The binder, an antibody Fv, covers a mostly helical surface of the flagellar protein FliT from an unclassified Clostridium, where a stretch rich in acidic side chains adjoins a patch of leucines. All structures and outcomes here are computed rather than measured.

Target sequence: MISLRQQLEEYESTIVDLIEGVKENQELSDLLLRKKNNLLKEIKEAKYDEEEIRRNLDELNIPAIENELELTIKKEMVKIKKKIENIRTAKLARRNYKSLQQEKFVLFRGKA

Starting binder: VH: DVQLQESGPSLVKPSQTLSLTCSVTGDSLLNNRWSWIRKFPGNRLEYMGYVRGGGNASYNPSLKSRISITRDTSKNQYYLDLNSVTTEDTATYYCANRSLGYWGQGTLVTVSA VL: DIVLTQSPATLSVTPGNSVSLSCRASQSIGYDLHWYQQKSHESPRLLIKYAFAPQSGIPSRFSGSGSGTDFTLSINSVETEDFGMYFCQQSDSYPYTFGGGTKLEIK

The predicted pose of the binder on its target:
């Protein structure tokens, strides 16, 4: 049986890898985003004690790395939008581009 | 870029404590978790454990009664202490970041009477 | 602990030919498998992360595939600089574990 701590450590590890992945590899980023969201869903559905969750979030510094991921995604989206704009002004516009998004432990960080 | 460098004694007597330092440049210890790995003669690799920037550590259960991994964020260094060593602890010891994408050069520690 | 079994133990190849190295896990680990190269007197070098994603700076002749329990590292058109040890490592379950390695040597 996987404990809350083990699930949160895997969640934290996935976010750290995702921060690097969004800069380097779209296929890996897609995989890690799905993994992150599945881990979050599993933890929420397990209905662990909220105080235990908060303690582990603080010990693992998860709110901070979630914020770092969000900022990293926003930066990469700006770069992608600029590339698309340059293509439109120089060549025909492209309609196919992907959006990177994350879910957060909003419930777990509501008091921060 | 991130660089890691191991330092410490190359020879330790049985029953003593093996103590190693990893010096990190190019990143803050607060931003990552920091690992120790060792390679035995015969090319077998063992993940020993890690420490986080906040000080929390996790250890391989096979070592948990003998191992301690700590850090000093002001020096940007982290440490391995392995107690009660035997000749079976002879290995090359590496420090590495969380993803194991950045490794130190490794330091051979021989445990011999 | 999750056991990773690498095969073959030694693989001899003539430069220019292609090879595949196998890593098999004792239970499903999803995509949480990573490949490393270690040349004599060097530290391990991360090649492929998460079964398929090349690390930055790795030559394109290296590629990875597989999921679950069976994983493959492929090297297309092997070069003389590629000889050495190759290790797989899993990050699905703690403690992380490594395979026993495959020695790639030049025929």
């Amino acid at each position: 049986m996987i404990s809350l701590r083990q699930q949160l450590e895997e969640y934290e590890s996935t976010i750290v890898d995702l921060i690097e992945g969004v800069k380097e590899n779209q296929e890996l980023s897609d995989l890690l985003l799905r993994k992150k969201n599945n881990l979050l869903k599993e933890i929420k559905e397990a209905k662990y004690d909220e105080e235990e969750i908060r303690r582990n979030l603080d010990e693992l510094n998860i709110p901070a790395i979630e914020n770092e991921l969000e900022l990293t995604i926003k930066k990469e989206m700006v770069k992608i939008k600029k590339k698309i704009e340059n293509i439109r002004t120089a060549k025909l516009a492209r309609r196919n581009y992907k959006s990177l998004q994350q879910e957060k432990f909003v419930l777990f960080r509501g008091k921060a | 870029d991130v660089q890691l460098q191991e330092s410490g004694p190359s020879l330790v007597k049985p029953s003593q404590t093996l103590s190693l330092t990893c010096s990190v440049t190019g990143d803050s210890l607060l931003n990552n978790r920091w690992s120790w790995i060792r390679k035995f003669p015969g090319n077998r690799l063992e993940y020993m454990g890690y420490v986080r920037g906040g000080g929390n550590a996790s250890y391989n259960p096979s070592l948990k009664s003998r191992i301690s991994i700590t850090r000093d964020t002001s020096k940007n260094q982290y440490y391995l202490d392995l107690n009660s060593v035997t000749t079976e602890d002879t290995a090359t010891y590496y420090c590495a970041n969380r993803s194991l994408g950045y490794w130190g050069q490794g330091t051979l520690v021989t445990v011999s009477a | 602990d999750i056991v990773l079994t690498q095969s073959p133990a030694t693989l001899s190849v003539t430069p220019g030919n292609s090879v595949s190295l196998s890593c098999r896990a004792s239970q499903s680990i999803g995509y949480d498998l990573h490949w490393y190269q270690q040349k004599s007197h060097e530290s391990p070098r991360l090649l492929i992360k998460y079964a398929f994603a090349p690390q930055s700076g790795i030559p394109s002749r290296f590629s990875g595939s597989g999921s679950g329990t069976d994983f493959t590292l492929s090297i297309n058109s092997v070069e003389t600089e590629d000889f050495g040890m190759y290790f797989c490592q899993q990050s699905d379950s703690y403690p992380y574990t490594f395979g026993g390695g495959t020695k790639l040597e030049i025929k």

HC and LC mark the binder's heavy and light chains, each numbered sequentially, and residues without either label belong to FliT. Each mutant is built on and compared with the working design, initially the starting binder.

Q: If we swap in HC Arg52→Tyr / LC Asp32→Glu / LC Tyr50→Lys, does the binder hold FliT any differently?

A: Yes, its predicted hold is far weaker. HC Tyr52 trades a salt bridge to Glu12 for a hydrogen bond, while LC Glu32 preserves the bridge to Lys35. LC Lys50 loses the tyrosine's hydrogen bond to Asp17 and its contact with Leu32, and may be repelled by nearby Lys35.

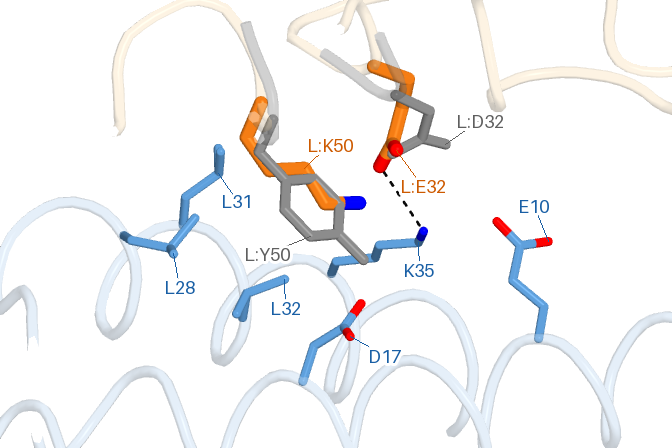
LC Tyr50→Lys / LC Asp32→Glu, with old side chains gray, new ones orange, and target residues including Asp17, Leu28 and Lys35 blue. These views use one predicted model apiece and draw its polar contacts as dashes; the text follows the consensus of the predictions, so the two can differ.

Q: Is HC Gly53→Ser / HC Ser58→Asn expected to enhance affinity, reduce it or be neutral?

A: It is predicted to be neutral. HC position 53 makes no lasting contact either way, and HC Asn58 merely grazes Glu9. The working design stays.

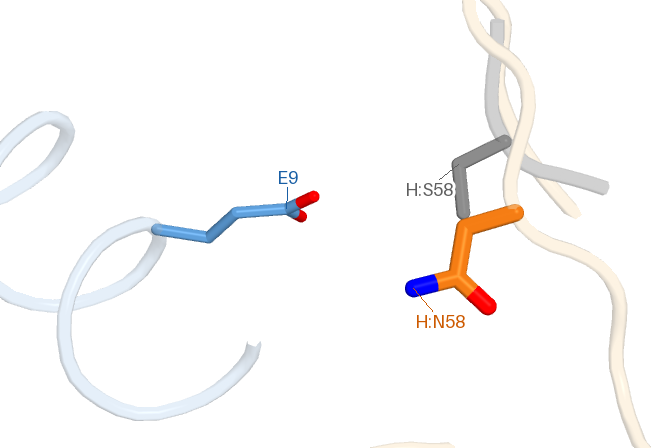
HC Ser58→Asn beside target Glu9.

Q: Would HC Asn32→Arg / HC Arg33→Gln bind more tightly or more loosely?

A: More tightly, by prediction, and it becomes the working design. Previously unengaged, HC position 32 now forms a salt bridge with Glu68. HC Gln33 replaces a bridge to Glu12 with hydrogen bonds to Glu12 and Ser13, and HC Asn31 gains contacts with Asn61 and Ile65. The broader footprint may explain the gain.

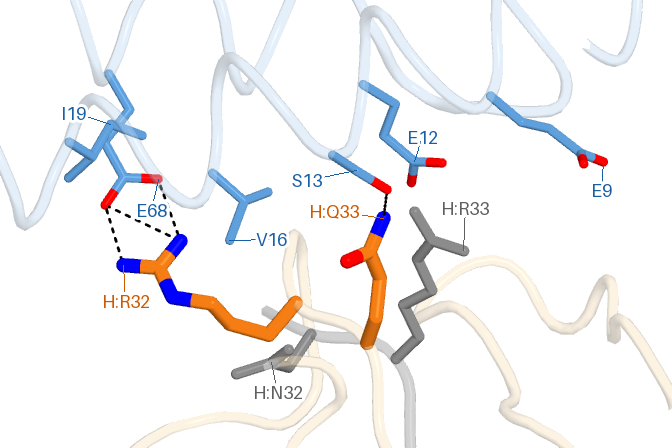
HC Asn32→Arg / HC Arg33→Gln with target Glu12, Ser13 and Glu68.

Q: Does HC Gly53→Ser / HC Asn56→Ser / HC Ser58→Asn change the binder's hold?

A: Not really in the model, so the swaps are dropped. HC Ser53 gains hydrogen bonds to Glu12 and Asn61, but those from HC Asn56 to the Glu59 backbone and from HC Asn31 to Asn61 disappear. HC Arg32 switches from Glu68 to Glu20. Gains and losses plausibly cancel.

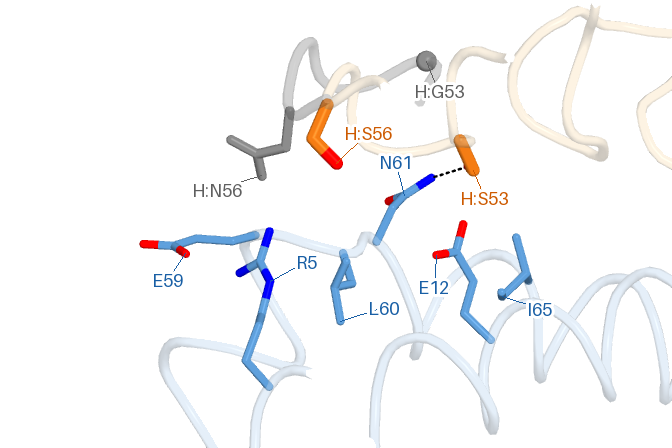
HC Gly53→Ser / HC Asn56→Ser with target Glu12, Glu59 and Asn61.

Q: How would you classify HC Arg52→Gly / HC Gly101→Arg?

A: As affinity-reducing, by prediction. Removing HC Arg52 sacrifices salt bridges to Glu9 and Glu12 and contact with Leu60. HC Arg101 pairs with Glu24, but the binder shifts and loses its hydrogen bonds to Ser13.

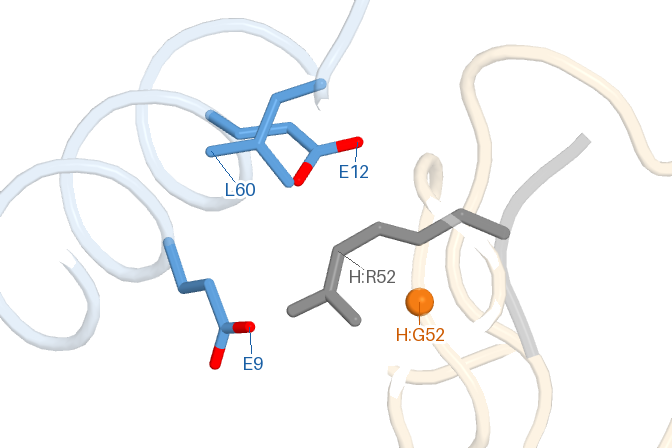
HC Arg52→Gly with target Glu9, Glu12 and Leu60.

Q: Is binding tighter or looser with HC Asn31→Ile / HC Asn56→Tyr / LC Ala53→Ser?

A: It is computed to be looser. HC Ile31 lets go of Asn61 and Ile65, and HC Tyr56 rests against Glu59 without the former backbone hydrogen bond. A new bond from LC Ser53 to Asn25 apparently cannot compensate.

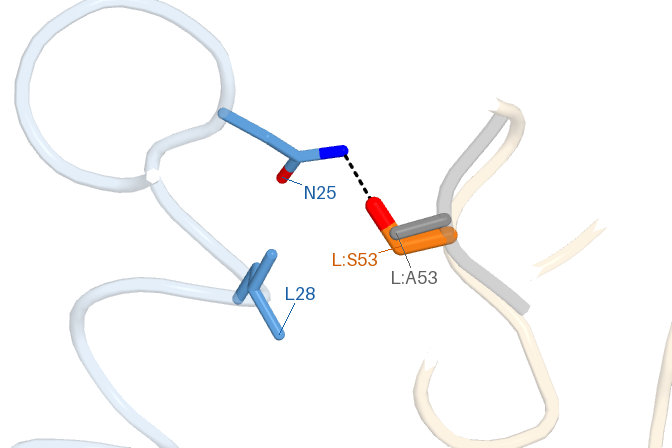
LC Ala53→Ser beside target Asn25 and Leu28.

Q: With LC Asp32→Arg / LC Tyr50→Phe, does the binder hold on differently?

A: Yes, its modelled hold weakens greatly, and it shifts position. LC Arg32 pairs with Asp17 but puts positive charge beside Lys35, the aspartate's old partner. LC Phe50 retains the ring's packing but lacks the hydroxyl that bonded to Asp17.

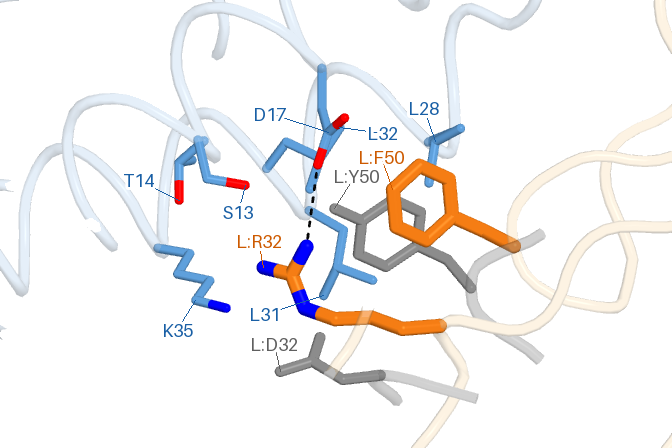
LC Asp32→Arg / LC Tyr50→Phe with target Asp17, Leu28, Leu32 and Lys35.

Q: Is HC Ser99→Ile / LC Phe52→Val enhancing, reducing or neutral?

A: It strongly reduces predicted affinity. HC position 99 only brushes Asp17 in either form. LC Phe52 lay against Glu27, Leu28 and Leu31, whereas the smaller valine scarcely reaches Leu31, so lost hydrophobic packing is a likely cause.

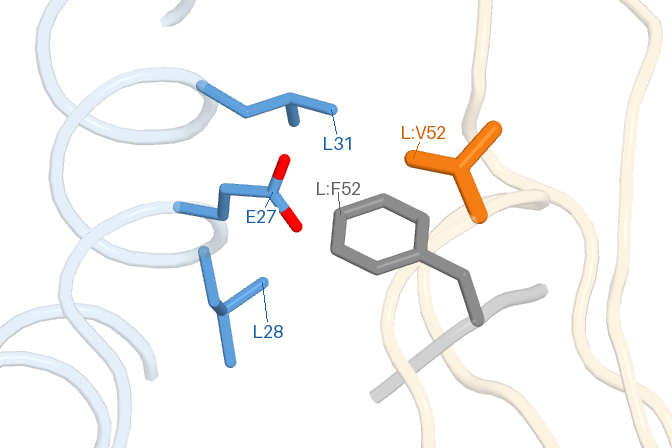
LC Phe52→Val with target Glu27, Leu28 and Leu31.

Q: Would HC Arg98→Lys / HC Ser99→Asp / LC Phe52→Leu tighten or loosen binding?

A: Predicted binding is far looser. The mutant cannot be placed reliably, so its contacts offer no explanation. The swaps replace an arginine that engaged Ser13 and Asp17, add negative charge near Asp17, and take a ring off the leucine patch.

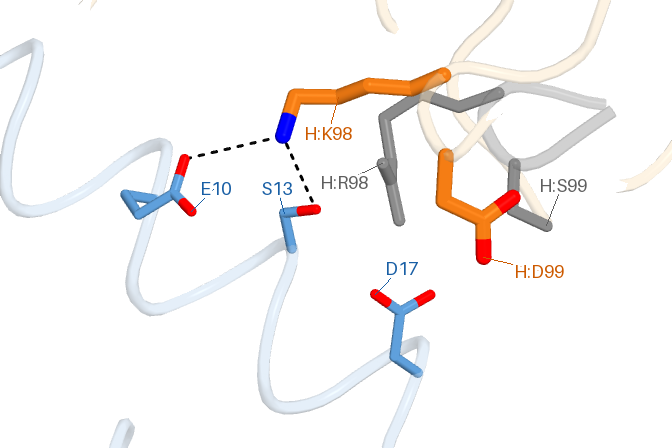
HC Arg98→Lys / HC Ser99→Asp with target Glu10, Ser13 and Asp17.

Q: Does swapping in HC Gln33→His / HC Arg52→His / LC Ala53→Val alter the hold?

A: Yes, the expected hold is much weaker, and how this mutant sits on FliT is uncertain. Histidine, shorter and mostly uncharged, would probably struggle to reproduce the salt bridges from HC Arg52 to Glu9 and Glu12.

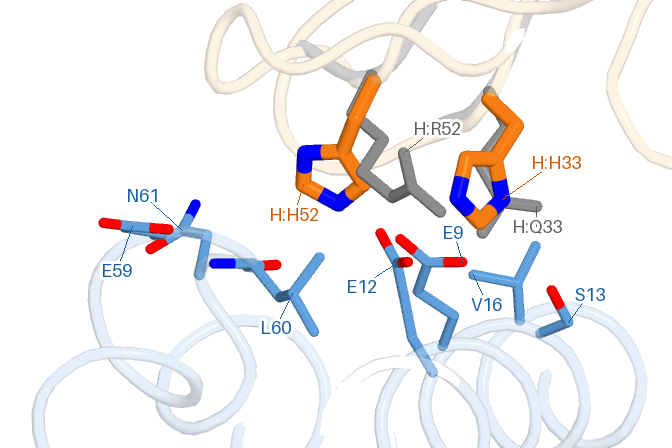
HC Gln33→His / HC Arg52→His laid onto the earlier design's pose, near target Glu9, Glu12 and Ser13.

Q: Which class does HC Asn31→Ser / LC Tyr50→Asn fall into?

A: Affinity-reducing, as computed. HC Ser31 loses the hydrogen bond to Asn61. LC Asn50 still meets Leu28 but gives up Asp17 and Leu32, suggesting that a small amide cannot span what tyrosine does.

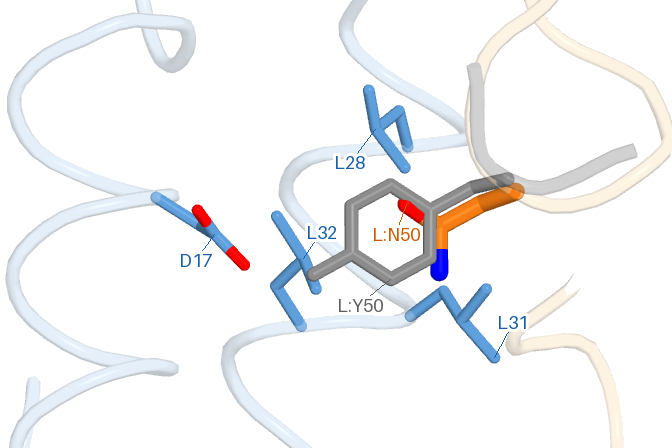
LC Tyr50→Asn with target Asp17, Leu28 and Leu32.

Q: Does HC Ser58→Lys / HC Arg98→Ile / LC Phe52→Asn bind more tightly or more loosely?

A: Far more loosely, the prediction says, with no trustworthy arrangement to inspect. Chemically, isoleucine cannot replace the salt bridge from HC Arg98 to Asp17, and polar asparagine seems a poor partner for the leucines.

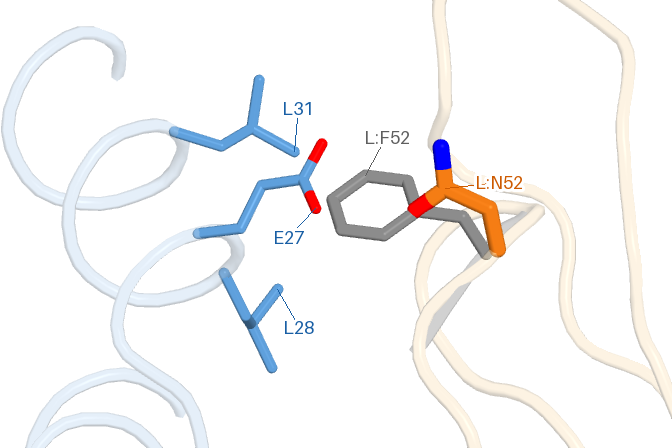
LC Phe52→Asn laid onto the earlier design's pose, beside target Glu27, Leu28 and Leu31.

Q: If we try HC Asn31→Gln / HC Tyr50→Phe / LC Tyr31→Arg, does the hold change?

A: Yes, it is predicted to weaken. HC Gln31 only skims Asn61 where asparagine made a hydrogen bond, and HC Phe50 loses the tyrosine's faint contacts with Glu9 and Ser13. LC Arg31 retains little of the packing against Leu31.

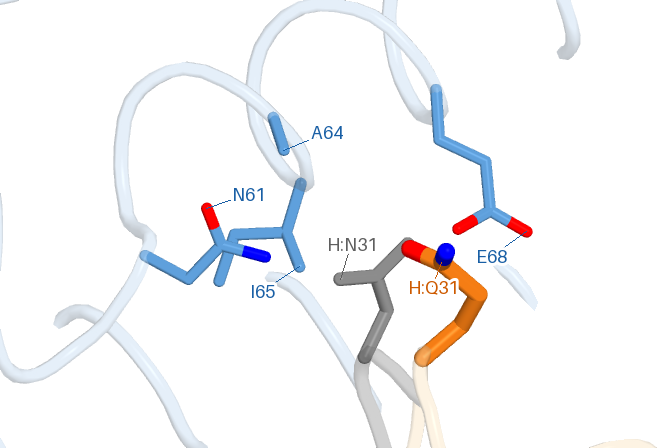
HC Asn31→Gln with target Asn61, Ile65 and Glu68.

Q: How does HC Arg32→Lys / HC Tyr50→Arg / LC Phe52→Tyr classify?

A: As strongly affinity-reducing in the model. HC Arg50 gains a salt bridge to Glu9 and a hydrogen bond to Ser13, but HC Lys32 loses Glu68 and LC Tyr52 leaves the leucine patch. Even conservative swaps need not preserve contacts.

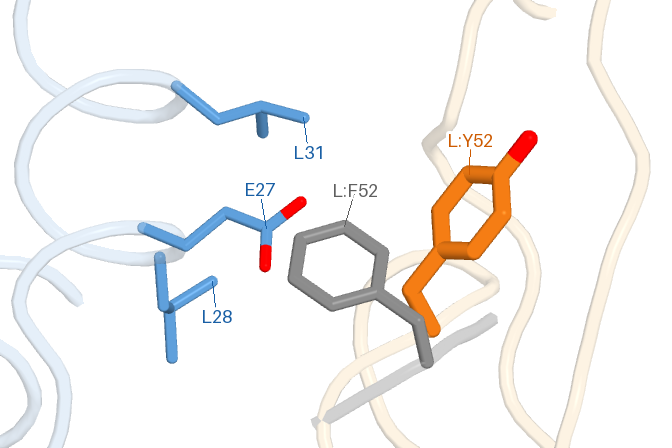
LC Phe52→Tyr with target Glu27, Leu28 and Leu31.

Q: Would binding be tighter or looser with HC Asn31→Gln / HC Arg52→Gly / HC Gly53→Ser?

A: Tighter, by prediction, and this becomes the working design. HC Ser53 hydrogen-bonds to Glu12 and the Asn61 backbone, while HC Gln31 bonds to Asn61 through its own backbone. HC Gln33 and HC Tyr50 gain hydrogen bonds to Glu9, although HC Arg98 loses its bonds to Ser13 and Asp17.

Removing HC Arg52 costs its salt bridges but may relieve repulsion from Arg5 and make room for its neighbours. Each swap appeared earlier in a mutant that failed to improve, so the benefit seems to depend on context.

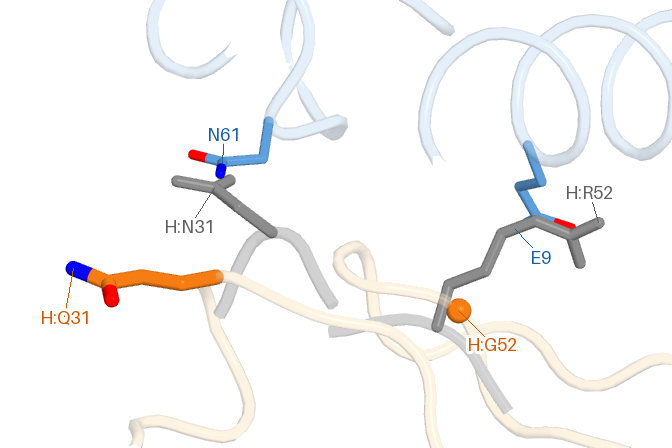
HC Asn31→Gln / HC Arg52→Gly near target Glu9 and Asn61, with the old binder laid onto the new pose.

Q: Does HC Ser99→Gln / LC Tyr31→His make any difference to the hold?

A: Not really, as modelled, so the working design stands. LC His31 keeps the contact with Leu31. HC Gln99 adds a hydrogen bond to Ser13 and lies against Val16 and Asp17; the contacts do not explain why this brings no gain.

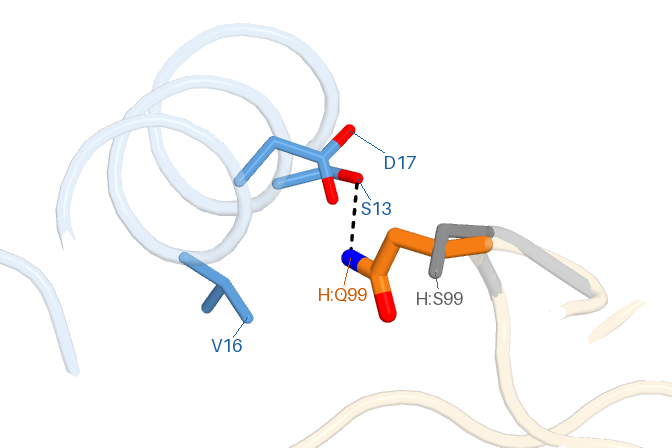
HC Ser99→Gln with target Ser13, Val16 and Asp17.

Q: Is LC Tyr31→Thr / LC Phe52→Leu enhancing, reducing or neutral?

A: It greatly reduces computed affinity. Both rings lay against Leu31, and neither smaller replacement stays in contact with FliT. The binder shifts, and HC Gln33 and HC Tyr50 lose packing against Glu9, suggesting that the rings help position the whole Fv.

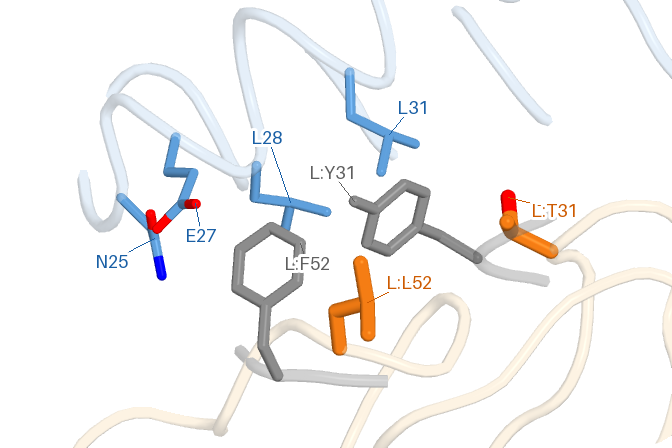
LC Tyr31→Thr / LC Phe52→Leu with target Glu27, Leu28 and Leu31.

The best design overall carries HC Asn31→Gln / HC Asn32→Arg / HC Arg33→Gln / HC Arg52→Gly / HC Gly53→Ser, with the light chain unchanged. It is predicted to bind far better than the starting binder, and its interface is modelled with confidence.

Final binder: VH: DVQLQESGPSLVKPSQTLSLTCSVTGDSLLQRQWSWIRKFPGNRLEYMGYVGSGGNASYNPSLKSRISITRDTSKNQYYLDLNSVTTEDTATYYCANRSLGYWGQGTLVTVSA VL: DIVLTQSPATLSVTPGNSVSLSCRASQSIGYDLHWYQQKSHESPRLLIKYAFAPQSGIPSRFSGSGSGTDFTLSINSVETEDFGMYFCQQSDSYPYTFGGGTKLEIK

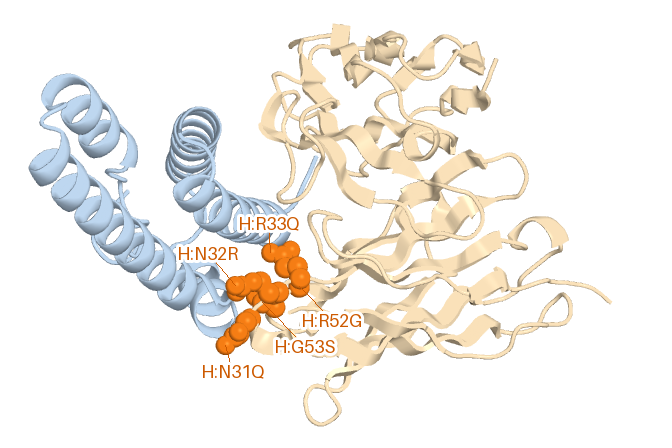
The final complex, with the target pale blue, the binder pale orange and side chains that differ from the start as orange spheres.

Over FliT's leucine patch, the predictions favor aromatic rings: LC Phe52, LC Tyr50 with its hydroxyl on Asp17, and tyrosine or histidine at LC position 31. Complementary charges flank them, LC Asp32 facing Lys35 and LC Lys49 facing Glu24.

On the acidic stretch, they favor arginine at particular sites, with HC Arg32 reaching Glu68 and HC Arg98 reaching Glu10. Around Glu9 and Glu12, they favor neutral hydrogen-bonding side chains, HC Gln33, HC Tyr50 and HC Ser53, combined with HC Gly52.

They argue against replacing LC Phe52, LC Tyr50 or HC Arg98, and against placing positive charge beside Lys35. Because every mutant combines swaps, these preferences are inferred from recurring patterns, and no swap's individual effect is established.